# Editing a minibinder against a Desulfovibrio SPOR domain-containing protein

Target, a SPOR domain-containing protein from Desulfovibrio: ASNARNAATPSAAQNQGQAPGATATQEQLYDYVFQAAAFKGEDDANRLRKRLEGRGLRTRLQKSGKVQLVMINLRGTERDADNLREELKRMKLGAPIQTSKKAVPGKSRKTAR

Starting binder, 75 residues: NSLLNANGGAQVYLDKKKRILAAALDGKTVAEVDMRDNSTDEALAKFRAALERHADELGVSVDEIEEFARDMLED

Backbone model:
């Protein structure tokens, strides 16, 4: 735990031309869709959806048959998705189901480091 | 109500693009059936059989998980 600073220093040259132009954070952006939970009733599903939106997550309700699915839409890197998975586990929702992961065309974080 | 997965239990999902009915527990698939190769009743029977192999791990009853799956498949 001695030196996050040292680990960051190699990435201080976060120029585009840095060897493997990639950085520790040069990652493809994706549009993810996760299923966070499934409910039989719309009221319970909306209560969770509002709770998730209160934490800054973008959600929607999706019906499948007679079941209401609380879906989360996330644009981010794989690390962002991992952070979301951990957050949902801390909320006692269990691991979400990733139902979609699509690369965002022409978008990667070349300089966001 | 919610709550097959509210305490970290198995979560059921339907991948309509691939026509797959599945259940996952903590990110691991514990049941998966291809809907294209089966009638709905056949798929649910296979799904239940797969769930029963993991019954001790699920934290909720196989009946509850199957009921959610049946409800998800209903038009």
């Amino acid at each position: 735990a001695s030196n996050a600073r040292n680990a960051a220093t190699p990435s201080a040259a976060q120029n585009q031309g840095q060897a493997p132009g990639a950085t520790a954070t040069q990652e493809q952006l994706y549009d993810y869709v996760f299923q966070a939970a499934a409910f039989k009733g719309e009221d319970d599903a909306n209560r969770l959806r509002k709770r998730l939106e209160g934490r800054g997550l973008r959600t929607r309700l999706q019906k499948s048959g007679k079941v209401q699915l609380v879906m989360i839409n996330l644009r981010g890197t794989e690390r962002d998705a991992d952070n979301l998975r951990e957050e949902l586990k801390r909320m006692k929702l269990g691991a979400p189901i990733q139902t979609s992961k699509k690369a965002v065309p022409g978008k990667s974080r070349k300089t966001a480091r | 109500n919610s709550l097959l997965n509210a305490n970290g239990g198995a979560q059921v999902y339907l991948d309509k693009k691939k026509r797959i009915l599945a259940a996952a527990l903590d990110g691991k698939t514990v049941a998966e059936v291809d809907m294209r190769d089966n009638s709905t009743d056949e798929a649910l029977a296979k799904f239940r059989a797969a769930l029963e192999r993991h019954a001790d791990e699920l934290g909720v009853s196989v009946d509850e998980i199957e009921e959610f799956a049946r409800d998800m498949l209903e038009d």

All structures and binding outcomes here were predicted by computation, and none came from an assay.

The site centred on target residues Q35 to K40, with the target's S64 to L69 and K92 to I97 segments nearby. The binder's second helix set F68 and M72 against a largely nonpolar patch, while its E67, D71 and E74 paired with target lysines. Its first strand met target Q35 and I97. Each design was made from the best so far, the incumbent. Residues belong to the binder unless marked as the target's.

## Design 1: I20V and D71L

The calculation favored I20V with D71L, and this design became the incumbent. D71 had formed a salt bridge with target K40. Leucine instead lay against target K40 and K66, keeping the backbone hydrogen bond to the latter, although M72 lost its backbone bonds. Lysine's long hydrocarbon stem may suit a nonpolar neighbour, but I20V, away from the interface, could also have contributed.

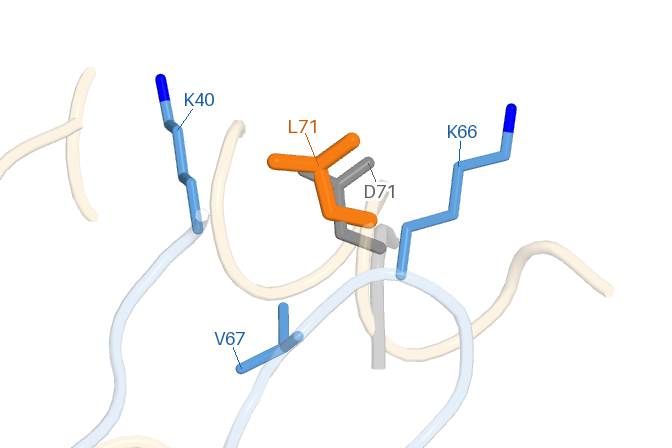
D71L, with the old side chain in gray, the new in orange, and target K40, K66 and V67 in blue. Throughout, dashed lines are the polar contacts of just the one model drawn; the description keeps to bonds found in a majority of the models.

## Design 2: N1Y and E74Y

With N1Y and E74Y, the design was expected to be a far weaker binder. N1 had only grazed the target, whereas E74 had a salt bridge to target K66 that neutral tyrosine could not replace. The variant could not be placed reliably, so this explanation remained an inference.

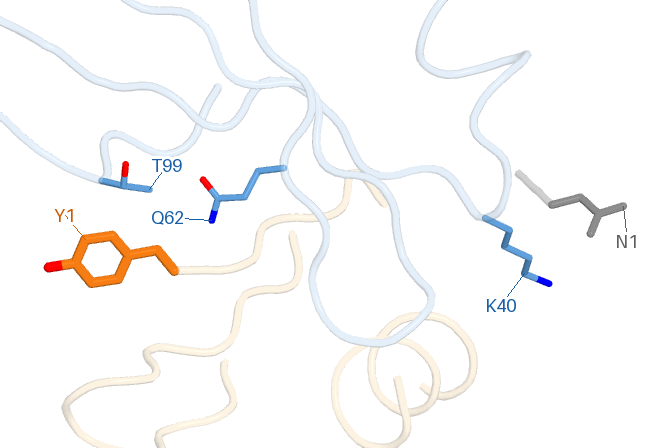
N1Y laid onto the incumbent's pose, with target K40, Q62 and T99.

## Design 3: A10P, V12P and K17D

A10P, V12P and K17D left predicted binding about level and were not kept. Positions 10 and 17 had no lasting target contact before or after. P12 preserved valine's backbone hydrogen bond to target Q35, presumably through the carbonyl, since proline lacks an amide hydrogen.

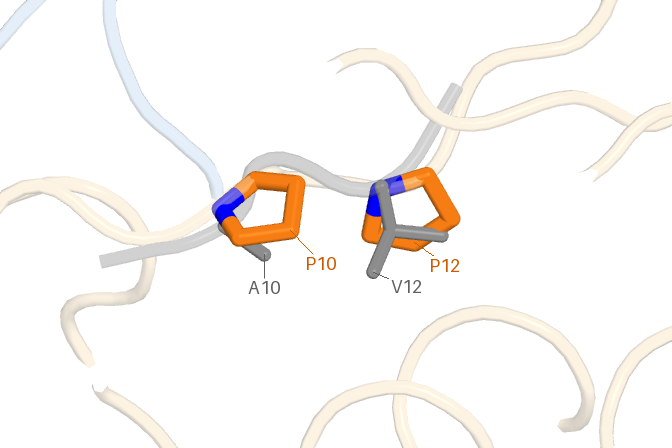
V12P and A10P in close-up.

## Design 4: A10P, V12P and K18R

The combination of A10P, V12P and K18R was strongly disfavored by the calculation. No dependable pose emerged. The same prolines had been tolerated alongside K17D, which cast suspicion on K18R, but K18 had no steady hold on the target and the contacts offered no explanation.

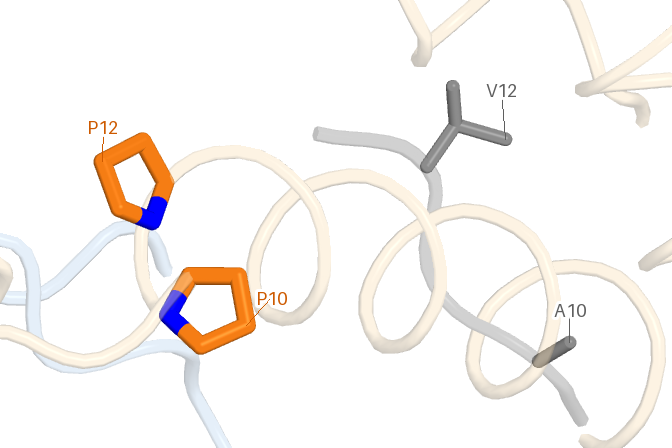
V12P and A10P superimposed on the incumbent's pose.

## Design 5: V12P, R19M and V30I

V12P, R19M and V30I gave what was expected to be a stronger binder, and all were carried forward. P12 kept the backbone bond to target Q35, while positions 19 and 30 stayed off the interface. Elsewhere, N1 gained a hydrogen bond to target D44, A24 reached target I97, and L71 met target V67. The strand edits may together have adjusted how the binder sat.

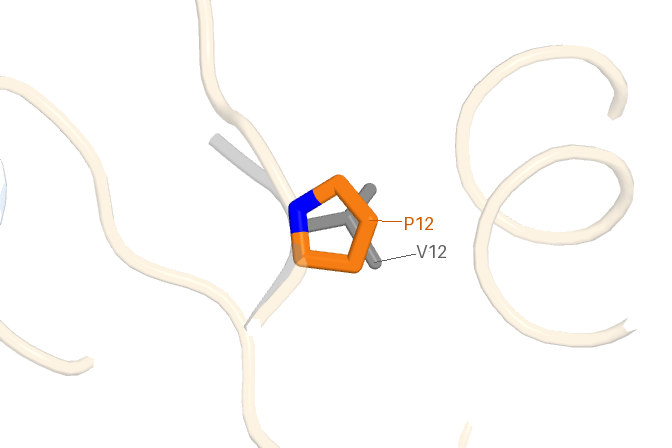
A close view of V12P.

## Design 6: Q11I and M72L

A much weaker binder was expected from Q11I and M72L. Isoleucine still touched target I97 but had no amide to maintain glutamine's hydrogen bond to target Q35. M72 had spanned target S64, V67 and L69, of which the shorter, branched leucine reached only V67. Either loss could have mattered.

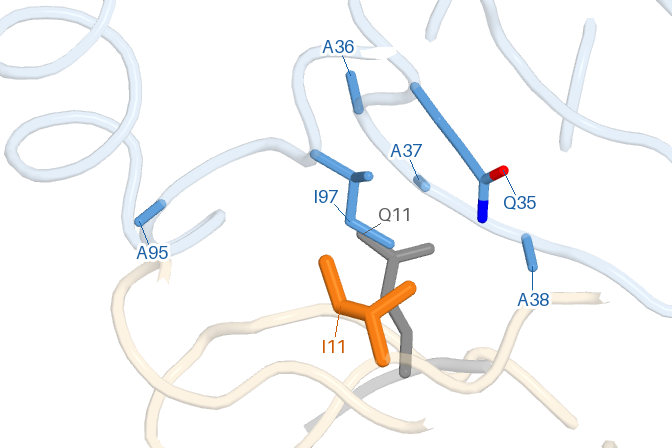
Q11I beside target Q35 to A38, A95 and I97.

## Design 7: F68H and L71Q

The calculation heavily disfavored F68H with L71Q. F68 had covered target A38, F39, K40 and V67, and L71 had rested on target K40, K66 and V67. More polar side chains probably suited this patch poorly, though the variant's placement was too uncertain to show new contacts.

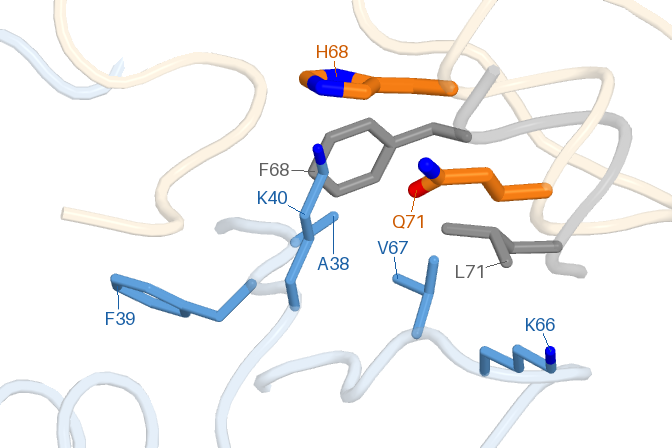
L71Q and F68H with target A38, F39, K40, K66 and V67.

## Design 8: N5Q and M72F

N5Q and M72F were expected to make a far weaker binder. N5 had hydrogen-bonded to the backbone of target A36 and L93, whereas glutamine, one methylene longer, only brushed the surface. F72 retained methionine's packing partners but lost the backbone bond to target G65. Exact fit may have mattered even where the chemistry stayed similar.

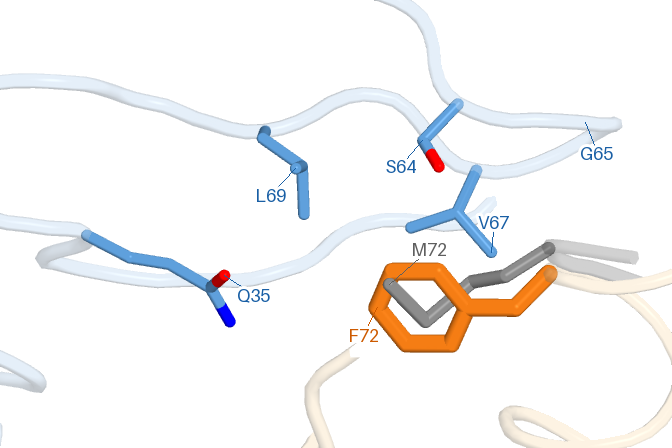
M72F among target Q35, S64, G65, V67 and L69.

## Design 9: S2P and D26Y

S2P with D26Y was sharply disfavored by the calculation. S2 had lightly touched target A38 and F39, and D26 target K89 and A95. Such marginal contacts did not explain the result, and the variant had no trustworthy pose to inspect.

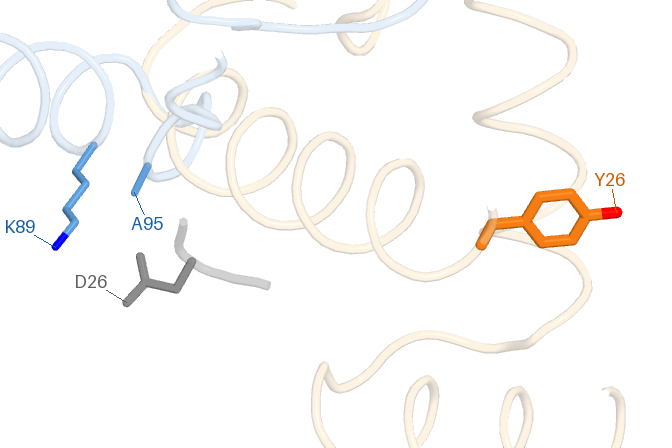
D26Y overlaid on the incumbent's pose, near target K89 and A95.

## Design 10: A10P and T29V

With A10P and T29V, the design was expected to be a far stronger binder and became the incumbent. Neither position held a steady target contact before or after. However, S2 and L4 gained backbone-to-backbone hydrogen bonds with target K40 and A38 respectively, and N5 also bonded to the backbone of target A38. Meanwhile N1 released target D44, and Q11 and A24 left target I97. Proline may have steadied the N-terminal loop along the target strand, but its effect was not separated from that of T29V.

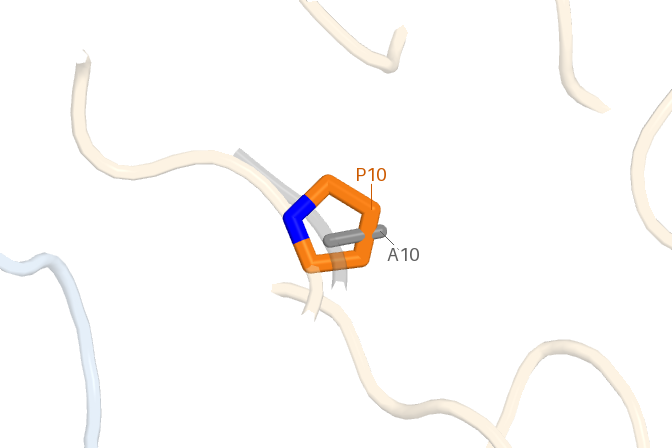
A10P in close-up.

## Design 11: L3D and M72N

The calculation strongly disfavored L3D and M72N. Aspartate still lay against target F39, putting a charge where leucine had offered a nonpolar surface. N72 hydrogen-bonded to target S64 but gave up methionine's contact with target V67. S2 and L4 also lost their backbone bonds, suggesting a loosened loop.

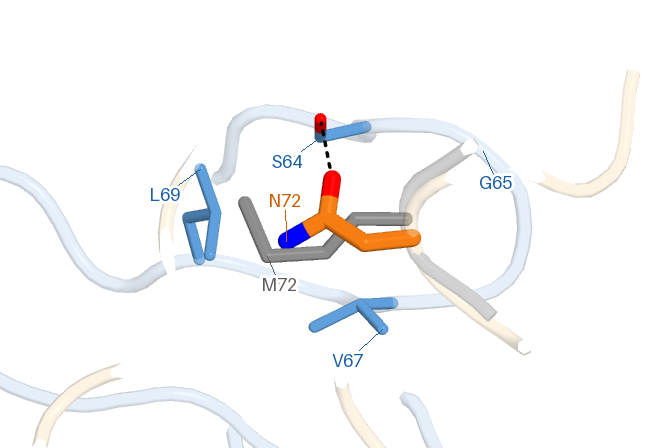
M72N with target S64, G65, V67 and L69.

## Design 12: S2L, L3M and L71D

Together, S2L, L3M and L71D were expected to yield a much weaker binder. L2 lost serine's hydrogen bonds to target K40 and D44, while M3 stayed on target F39 and added target A37. D71 recovered its original salt bridge but lacked leucine's contact with target V67. This agreed with a preference for leucine at 71, although the lost loop bonds, including some from N5 and G8, were as plausible a cause.

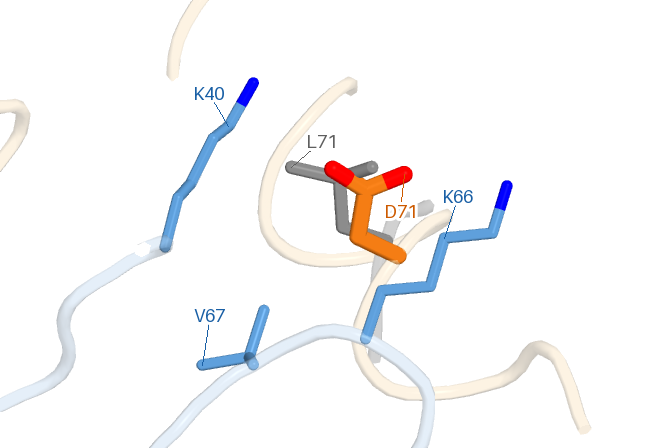
L71D beside target K40, K66 and V67.

## Design 13: L14P, D34P and E74S

L14P, D34P and E74S were disfavored by a wide margin in the calculation. The binding geometry was left unresolved. L14 had scarcely reached target S64 and D34 had no stable contact, but both lay in strands, where proline can disrupt pairing. Serine also removed the charge that had paired with target K66.

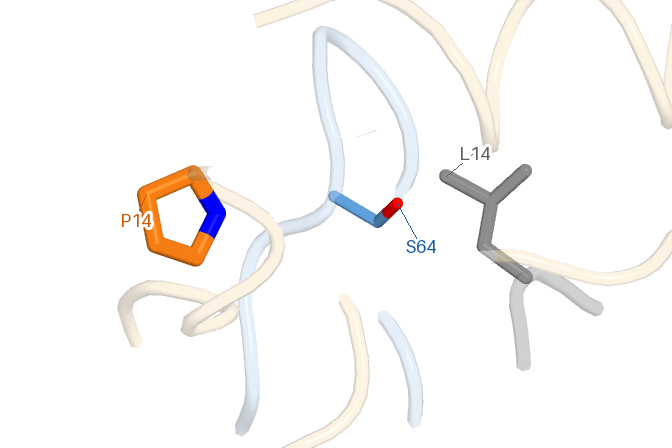
L14P placed on the incumbent's pose, with target S64.

## Design 14: N7T and E74K

The design carrying N7T and E74K was expected to be a far weaker binder. Position 7 remained peripheral. K74 still touched target K66, but like charges now replaced the salt bridge. Repulsion was a plausible cost, as was the loss of hydrogen bonds from S2 and N5.

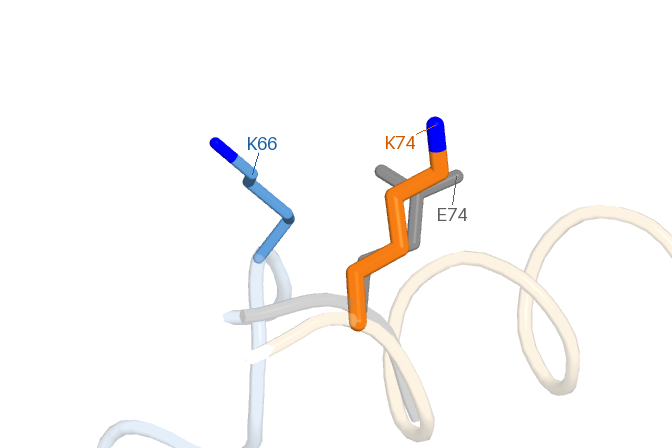
E74K next to target K66.

## Design 15: L3F, A6M and N7Q

L3F, A6M and N7Q were heavily disfavored by the calculation. F3 kept the contact with target F39, M6 gained one with target L93, and Q7 lost asparagine's faint touch on target K92. However, N5 and G8 lost hydrogen bonds to the backbone of target A38 and K92 respectively. The added bulk may have displaced the loop.

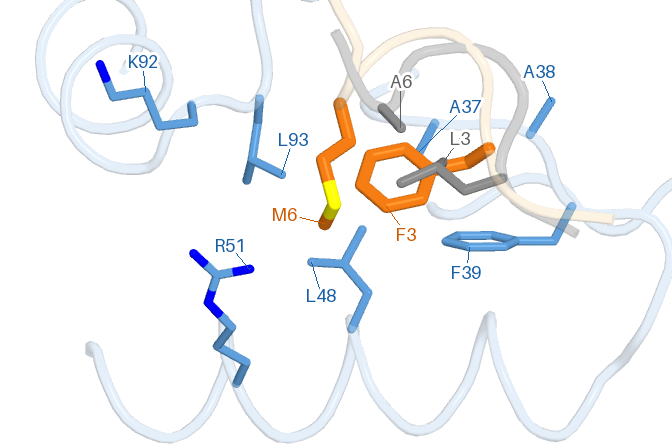
L3F and A6M with target residues including A37, F39, K92 and L93.

## Design 16: S2N, V29T and E74S

A much weaker binder was expected after S2N, V29T and E74S. N2 preserved serine's hydrogen bonds, and position 29 stayed clear of the target. S74 touched target K66 without a salt bridge, and nearby M72 lost its hold on target S64 and G65. The missing charge fitted the other results at 74, though undoing T29V may also have counted.

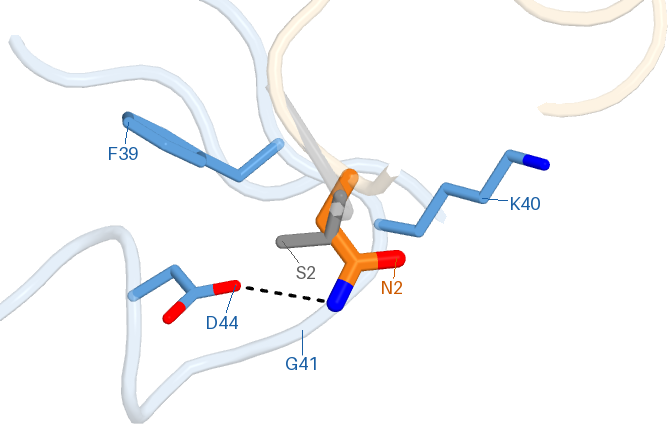
S2N with target F39, K40, G41 and D44.

## Design 17: F68W and M72D

The calculation strongly disfavored F68W with M72D. No reliable complex was obtained. Tryptophan may have crowded the space F68 had filled against target A38, F39, K40 and V67, while aspartate would have brought a charge to where methionine had met target V67.

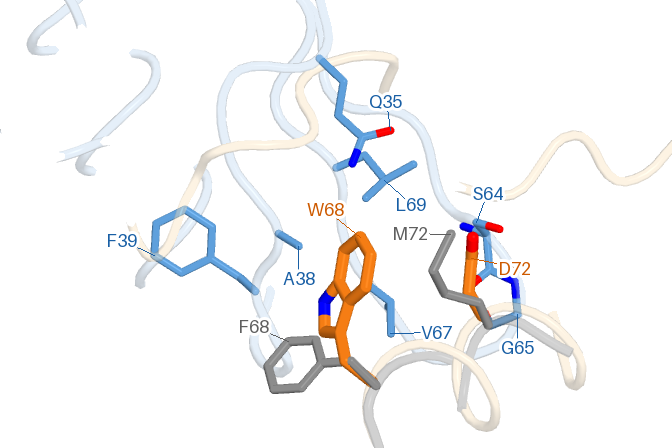
F68W and M72D laid onto the incumbent's pose, with target residues including A38, F39, S64 and V67.

## The resulting binder

Design 10 was the best overall and was expected to be a far stronger binder than the start. It carried A10P, V12P, R19M, I20V, T29V, V30I and D71L.

Its sequence: NSLLNANGGPQPYLDKKKMVLAAALDGKVIAEVDMRDNSTDEALAKFRAALERHADELGVSVDEIEEFARLMLED

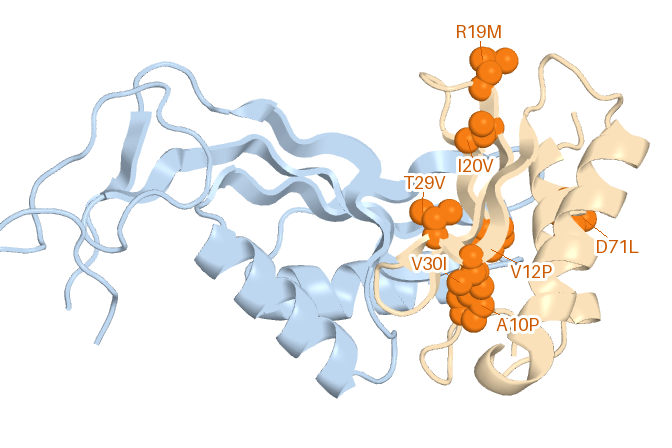
The whole complex, with the target in pale blue, the binder in pale orange and side chains that differ from the start as orange spheres.

## What the predictions favored

The predictions favored an N-terminal loop and first strand hydrogen-bonded along target Q35 to K40. S2, L4 and P12 contributed through their backbones, while the amides of N5 and Q11 reached the target's backbone. G8 bonded to target K92, nonpolar L3 covered target F39, and aromatic Y13 covered target I97. Most retained edits lay off the interface, suggesting that the shape supporting these contacts mattered too.

On the second helix, the favored design had aromatic F68, aliphatic L71 and flexible M72 around target V67, flanked by acidic E67 and E74 pairing with target K40 and K66.

Disfavored designs included those with polar residues in that nonpolar cluster, no acid at 74, bulkier side chains in the N-terminal loop, or prolines at 14 and 34. Because edits always came in groups, these were patterns to avoid rather than verdicts on single residues.